# Side-chain replacements in a minibinder against an MPN domain-containing protein

The surface that the binder covered on its target, an MPN domain-containing protein, was mostly helical. Isoleucine, leucine and methionine side chains formed a hydrophobic patch, bordered by arginines and other polar residues and by the target's N-terminal segment.

Target sequence: MESQYKVCEVKLTYKSKIKASEREKILSAEDAYKILLSVFDSETIQYKEFFKVILMNKANKVLGICPISEGGLNETSADIRIIMQAAILGNASAIILAHNHPSGNIQPSMQDDQVTKRVKEIAKLIGINLLDHLIITDETYYSYSENGRI

Starting binder, 91 residues: GVTVRIREKEDVIEIDIVSKDRKAVLAAAVNFILDRQDGSSESVPVEDEEGNIRTVPLRDIGRNYPSVTVILAKLPDGSHLARLRYYRRRN

Folding the sequences together gives this model.
Amino acid sequence: MESQYKVCEVKLTYKSKIKASEREKILSAEDAYKILLSVFDSETIQYKEFFKVILMNKANKVLGICPISEGGLNETSADIRIIMQAAILGNASAIILAHNHPSGNIQPSMQDDQVTKRVKEIAKLIGINLLDHLIITDETYYSYSENGRI
Amino acid sequence: GVTVRIREKEDVIEIDIVSKDRKAVLAAAVNFILDRQDGSSESVPVEDEEGNIRTVPLRDIGRNYPSVTVILAKLPDGSHLARLRYYRRRN
């Protein structure tokens, strides 16, 4: 018996502010942070929460940065589906999750931990590596990888 | 679209997701995994070794078969396969 799932058609619309090929490579959380600062709007980073995913190839080069949500995380599976579909459609072999905390507090929330754990598990099953999750402000960042939490 | 076939063997539920579109196969595999984790009330037809079909809620697959592996393959006809295997908890 054949069953046909309807594939969700999501038009990925993202704007990369990444300039010059030299800035496309990420080898550390600090590299990622510098790129993210150029992509998060300086006028809104202290005002509103944005969640993005960095798509990367096997050579640690950035393929693109996809906006996922605004105004805070929705902790439903819908957000995780969008993250994974962006990675699949973008042919990513690795991804980095990123979001800002307008308050300036870089400590992960329980919700941030849950999203990180679920994305890591699902990405691994389909051969995509979650390299890090960064929580950023206009002045600093917290990296899950640097803190041993990924 | 994708073609999905779900078969039950003693300790394993095996889901084959097949399409010529590799991205569709991967997306469907992710959706299946998430629907199981979300406790979806949706039910799927499951075929046993004798060809009998019964309807199983997706959340029951997650509860009774908590371990999952995924095999990704390209079939001889050029189609792509994601094979999810859910294993029954032992002990």

At the start, the binder's first helix laid Lys23, Leu26, Val30 and Leu34 along this patch, while its Asp35 and Asp38 formed salt bridges with target Arg81 and Arg118. Binder Val70 and Leu72, on the fifth strand, rested against target Leu125 and Ile126.

All structures and effects on binding here were computed, so they are plausible estimates rather than measurements. Each variant carried one or more replacements in the binder and was compared with the design it was built on, the best so far, called the current lead.

## p.Val30Tyr

The predicted verdict on p.Val30Tyr was a loss. Binder Val30, on the first helix, had nestled among target Met84, Ile122 and Ile126. With tyrosine there, the binder could not be placed reliably on the target. A space suited to a small branched side chain probably had no room for a phenol ring. The starting design remained the current lead.

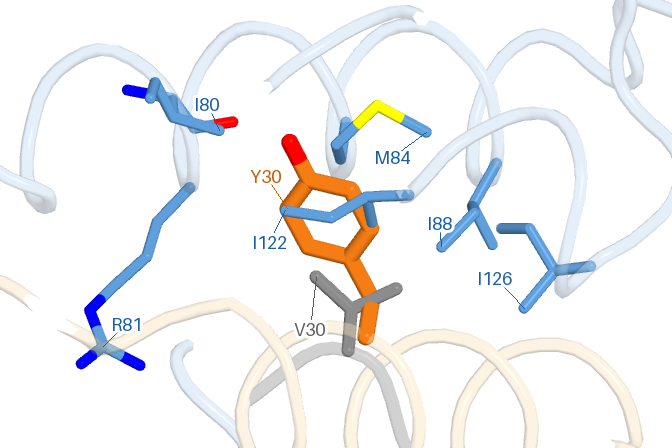
The p.Val30Tyr variant laid onto the earlier pose, with the old side chain gray, the new one orange and target residues, including Met84, Ile122 and Ile126, blue. Throughout, dashed lines are the polar contacts of just the one model drawn; the text counts only contacts that most of the models share.

## p.Ile33Val

The p.Ile33Val form of the binder was predicted to grip the target about as tightly as the current lead. Ile33, on the first helix, had only grazed target Ile122 and Leu125, whereas valine settled against both. Binder Gln37 gained a hydrogen bond to target Arg118, and binder Val4 lost its backbone hydrogen bond to target Ser3. These changes may have offset one another, and the replacement was not kept.

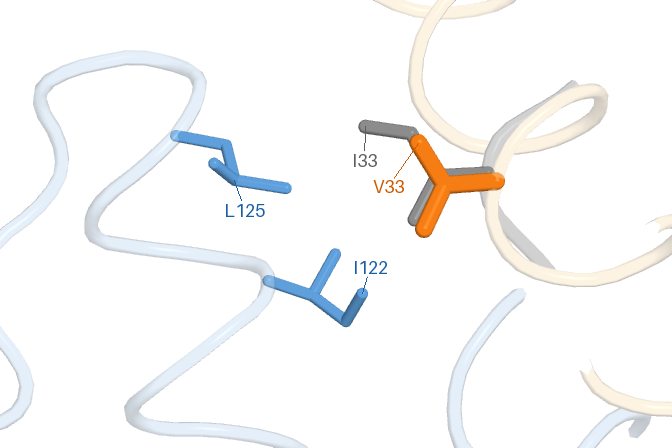
The p.Ile33Val replacement beside target Ile122 and Leu125.

## p.Leu26Phe/p.Val30Glu/p.Asp38Pro

It seemed that p.Leu26Phe/p.Val30Glu/p.Asp38Pro left predicted affinity lower. On the first helix, Leu26 had leaned on target Ile88, Val30 had sat in the hydrophobic patch, and Asp38 had bonded to target Ser77 and Arg118. No dependable complex emerged for the variant, which was dropped. Burying a glutamate among nonpolar groups is costly, but the larger ring or the helix-straining proline could also have contributed.

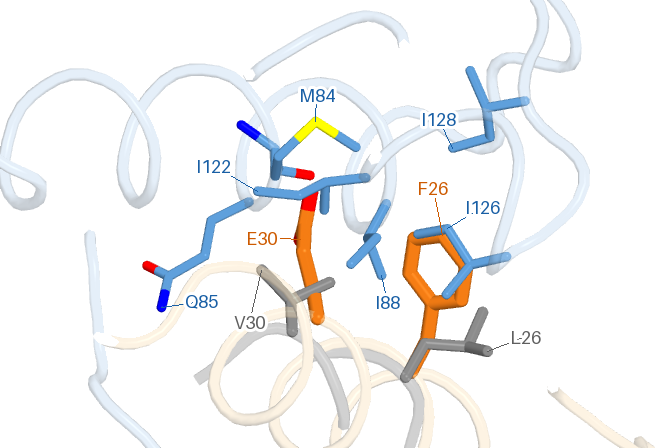
The p.Val30Glu and p.Leu26Phe replacements laid onto the earlier pose, near target Met84, Ile88, Ile122 and Ile126.

## p.Leu34Glu

In the presence of p.Leu34Glu, modelled binding appeared diminished. Leu34, on the first helix, had lain against target Ile80, Arg81 and Ile122, and glutamate left the binder's position uncertain. An acid near an arginine can look attractive, but arginine also has a hydrocarbon stem, and with two isoleucines alongside, this site probably called for a nonpolar partner. Leucine stayed.

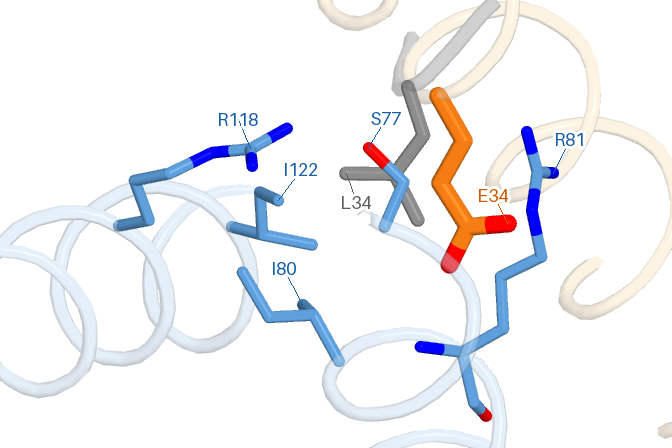
The p.Leu34Glu variant laid onto the earlier pose, among target Ile80, Arg81, Arg118 and Ile122.

## p.Lys23Arg/p.Leu34Phe/p.Thr69Ser

The p.Lys23Arg/p.Leu34Phe/p.Thr69Ser variant: a worse binder, by prediction. Binder Lys23 had touched target Ile88 and Leu89 and hydrogen-bonded to the Leu89 backbone, while Thr69, on the fifth strand, had no lasting target partner. The variant found no convincing placement and was set aside. Phenylalanine kept position 34 hydrophobic but may have been too bulky, although its effect could not be separated from the other two.

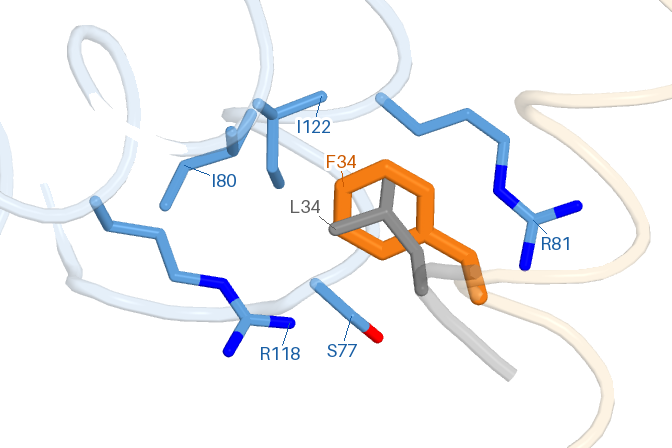
The p.Leu34Phe replacement with target Ile80, Arg81, Arg118 and Ile122.

## p.Ala27Leu

For p.Ala27Leu, the computed verdict was a large gain. Ala27, on the first helix, had scarcely reached target Ile88, whereas leucine met target Val7, Gln85 and Ile88. Binder Gln37 also gained a hydrogen bond to target Arg118. The longer side chain probably filled a gap that a methyl group had left open, shielding more nonpolar surface from water. This variant became the current lead.

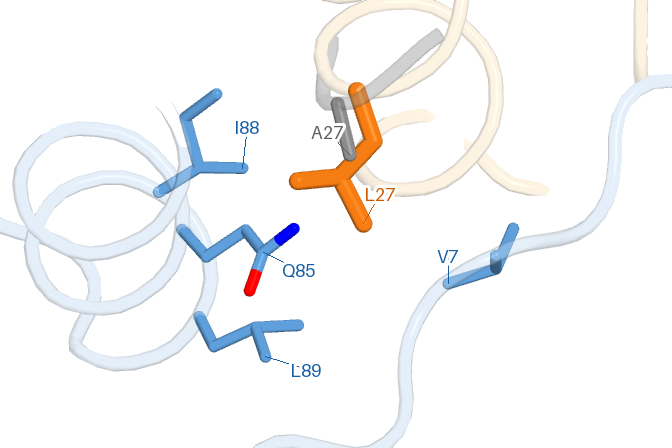
The p.Ala27Leu replacement with target Val7, Gln85, Ile88 and Leu89.

## p.Val68Pro

The p.Val68Pro form was predicted to hold the target more tightly. This binder loop residue lay against target Leu125 both before and after, so the contacts did not explain the gain. Proline restricts backbone rotation and may have steadied the loop in a useful shape. It was carried forward alongside Leu27.

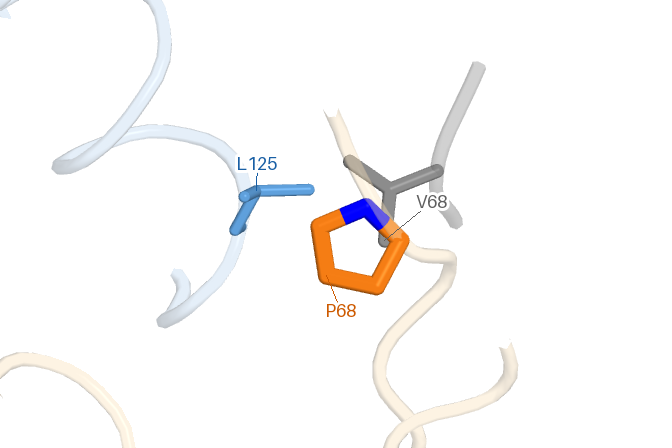
The p.Val68Pro replacement next to target Leu125.

## p.Pro68Phe

It appeared that p.Pro68Phe left computed affinity far lower. Phenylalanine still met target Leu125, as valine and proline had. With all three sharing that partner, loop shape seemed a likelier explanation than the amount of hydrophobic surface on offer. The current lead kept Pro68.

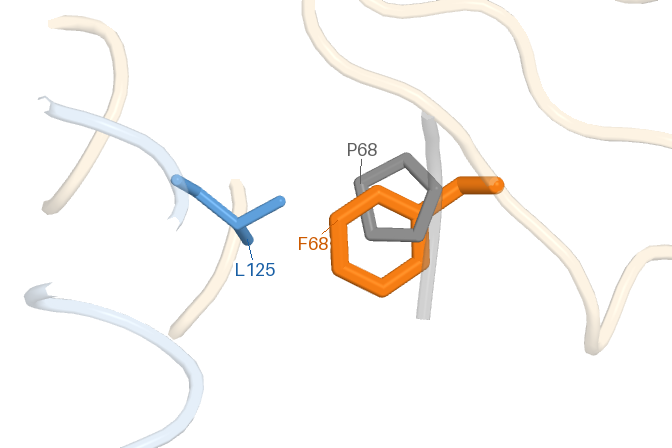
The p.Pro68Phe replacement by target Leu125, with the old binder laid onto the new pose.

## p.Lys23Gly/p.Ile33Phe/p.Leu34Asp

With p.Lys23Gly/p.Ile33Phe/p.Leu34Asp present, predicted binding appeared greatly diminished, and no trustworthy arrangement of the two chains resulted. Glycine removed a side chain that had reached target Ile88, Leu89 and Asn91, and phenylalanine added bulk near target Ile122 and Leu125. Aspartate put a charge at binder position 34, where glutamate alone had already fared badly, making it a reasonable but unproven suspect. None was kept.

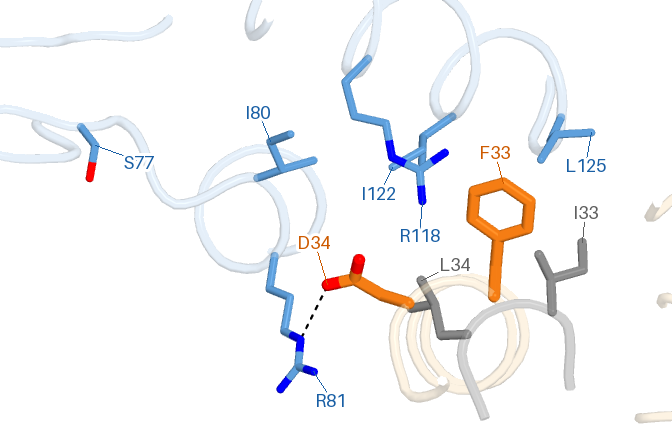
The p.Leu34Asp and p.Ile33Phe replacements with target Ile80, Arg81, Ile122 and Leu125.

## p.Val2Met/p.Val30Ala/p.Glu47Phe

The modelled verdict on p.Val2Met/p.Val30Ala/p.Glu47Phe was a loss. Unlike valine, binder Ala30 missed target Met84 and only brushed Ile122 and Ile126. The binder shifted, and its Leu26 lost contact with target Ile126. Binder loop position 2 gave up a faint contact with target Gln4, while position 47, on the third strand, had no steady partner in either form. An underfilled site at position 30 was the likeliest cause, though it was not isolated. The variant was discarded.

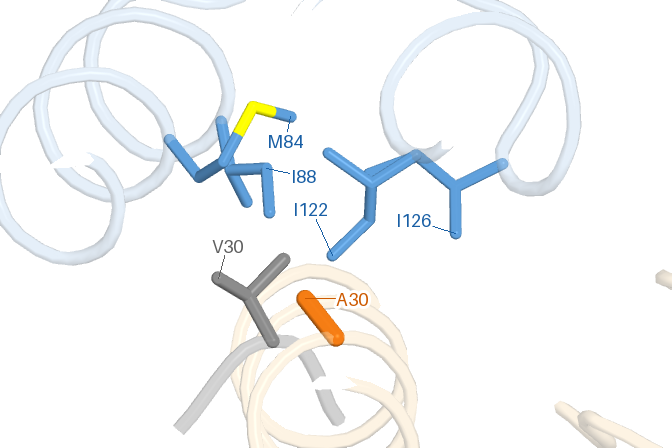
The p.Val30Ala replacement among target Met84, Ile88, Ile122 and Ile126.

## p.Leu27Phe

The p.Leu27Phe form was expected to grip the target less tightly. Phenylalanine touched target Gln85, Ile88 and Leu89, just as leucine did in the current lead, but the binder moved on the surface. The rigid ring may have fitted only by displacing the helix, suggesting a site too deep for alanine yet awkward for an aromatic. Leu27 was retained.

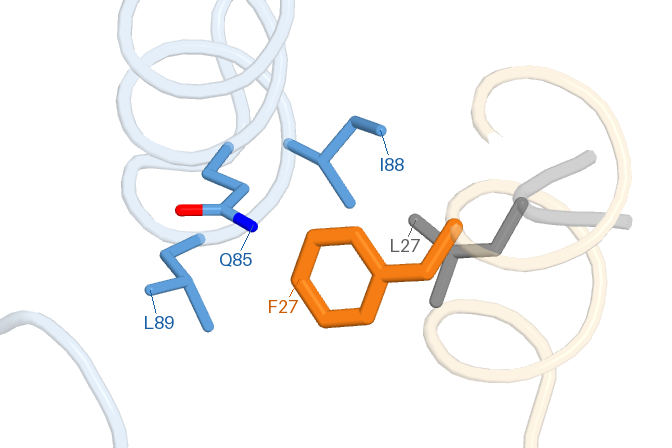
The p.Leu27Phe replacement with target Gln85, Ile88 and Leu89.

## p.Leu26Val/p.Asp38Ala/p.Leu58Asn

It seemed that p.Leu26Val/p.Asp38Ala/p.Leu58Asn left predicted affinity much lower. Binder Val26 still reached target Ile88 and Ile126. Ala38 gave up a hydrogen bond to target Ser77 and a salt bridge, which in the current lead went to target Arg81. Binder Pro68 also parted from target Leu125. Position 58, on the second helix, had no regular target contact, though a polar residue there might have unsettled the binder's own fold. No single replacement could be blamed, and all were dropped.

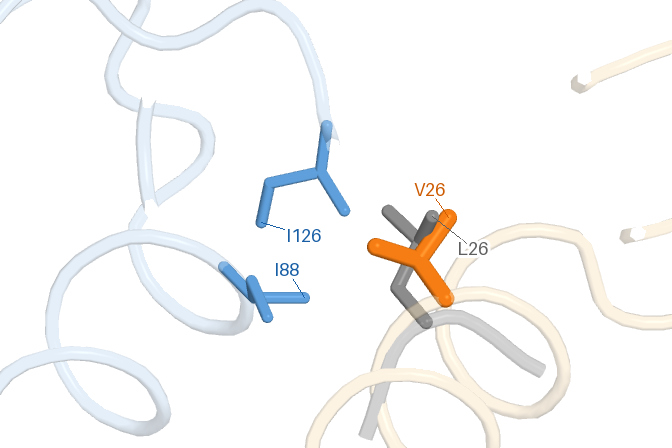
The p.Leu26Val replacement beside target Ile88 and Ile126.

## p.Asp38Pro

In the presence of p.Asp38Pro, computed binding appeared essentially unaffected. The bonds to target Ser77 and Arg81 disappeared, the binder shifted, and its Gln37 lost the hydrogen bond to target Arg118. Polar bonds at an interface rim compete with water and may have contributed little here. This hinted that losing Asp38 was not the main problem in the earlier triple variants. The current lead was unchanged.

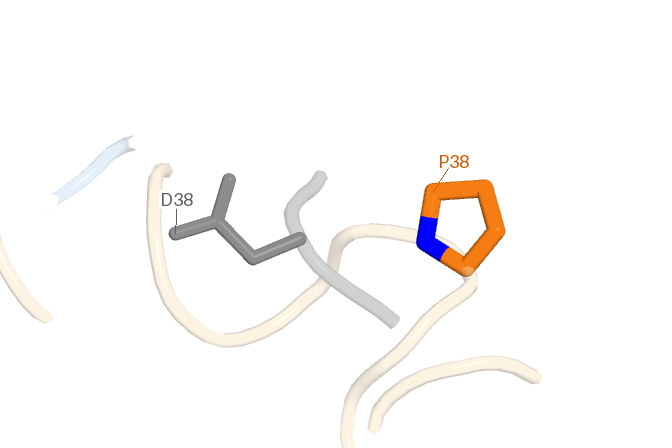
The p.Asp38Pro replacement, with the old binder laid onto the new pose and no target residue near enough to draw.

## p.Ile53Met

The p.Ile53Met variant: no real change in predicted binding. Ile53, on the binder's fourth strand, had touched target Met1 in the starting design but no longer did so consistently in the current lead. Methionine made no stable contact either, which probably explained the indifference. It was not adopted.

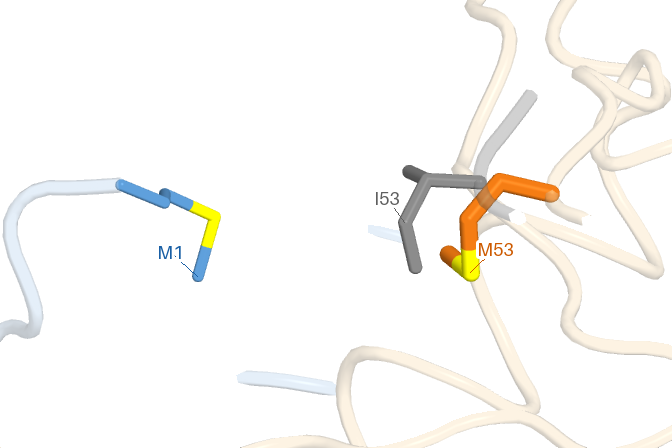
The p.Ile53Met replacement with target Met1.

## p.Lys23Gln/p.Ala28Val/p.Arg36Ile

For p.Lys23Gln/p.Ala28Val/p.Arg36Ile, the prediction was a better binder. Gln23 preserved lysine's contacts with target Ile88, Leu89 and Asn91 and added a hydrogen bond to the Ile88 backbone. Positions 28 and 36, also on the first helix, had no persistent target contact before or after, and binder Asp38 lost its salt bridge to target Arg81. A neutral amide may have suited the backbone groups beside the hydrophobic patch, but the other replacements could have helped indirectly. All three entered the current lead.

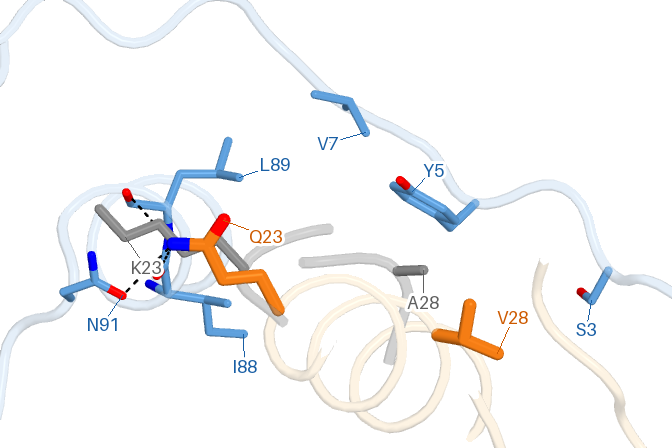
The p.Lys23Gln and p.Ala28Val replacements with target Tyr5, Val7, Ile88, Leu89 and Asn91.

## p.Ile71Val

The predicted verdict on p.Ile71Val was neutral. Neither side chain at this fifth-strand position engaged the target steadily, so trimming one carbon probably mattered little. Binder Asp38 picked up a hydrogen bond to target Ser77 without evident benefit, and Ile71 stayed.

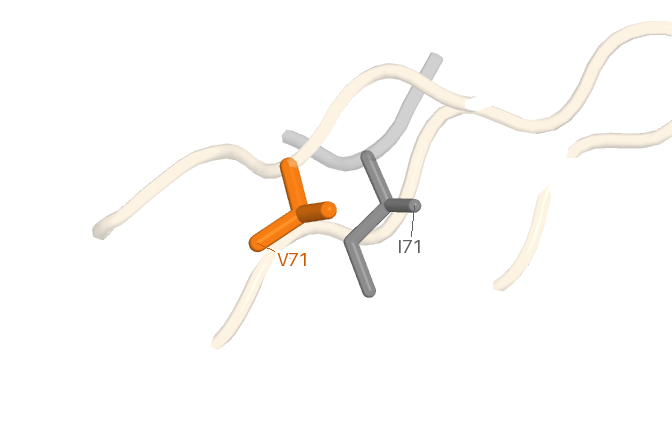
The p.Ile71Val replacement, with no target residue close enough to show.

## The resulting design

The best design overall carried p.Lys23Gln/p.Ala27Leu/p.Ala28Val/p.Arg36Ile/p.Val68Pro. It was predicted to bind far better than the start, and its interface was modelled with confidence.

Final sequence: GVTVRIREKEDVIEIDIVSKDRQAVLLVAVNFILDIQDGSSESVPVEDEEGNIRTVPLRDIGRNYPSPTVILAKLPDGSHLARLRYYRRRN

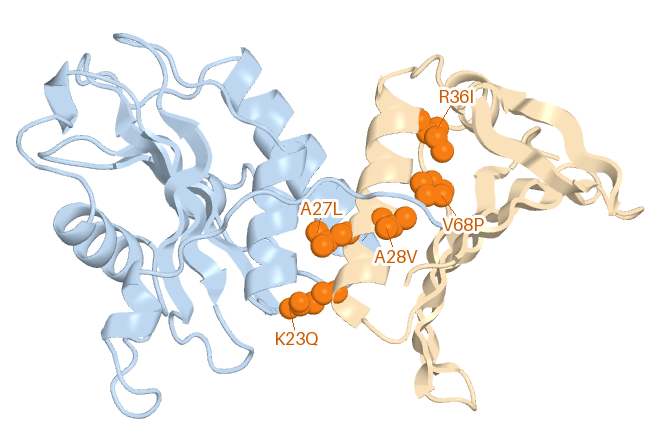
The whole final complex, with the target pale blue, the binder pale orange and side chains that differ from the start as orange spheres.

## What the predictions favored on this target

The predictions favored a helix presenting well-sized aliphatic side chains to the hydrophobic patch. Binder Leu27, against target Gln85, Ile88 and Leu89, brought the largest gain, with Leu26 beside it covering target Ile88 and Ile126. Compact Val30 suited target Met84, Ile122 and Ile126, and Leu34 suited target Ile80, Arg81 and Ile122. Proline was preferred at loop position 68, where it joined binder Val70 and Leu72 over target Leu125 and Ile126.

Polar residues lined the edges. Binder Gln23, favored only as part of a triple replacement, bonded to the target backbone and Asn91. Binder Asn31 and Asp35 engaged target Arg81, Gln37 met target Arg118, and Ser67 met target Glu121, although these four were never varied. Binder Asp38 ended up paired with target Arg118 but had appeared dispensable.

The predictions argued against aromatic rings at binder positions 27, 30 and 68 and against an acid at 34. Less directly, through combined replacements, they also disfavored a ring at 34 and a charged or undersized side chain at 30.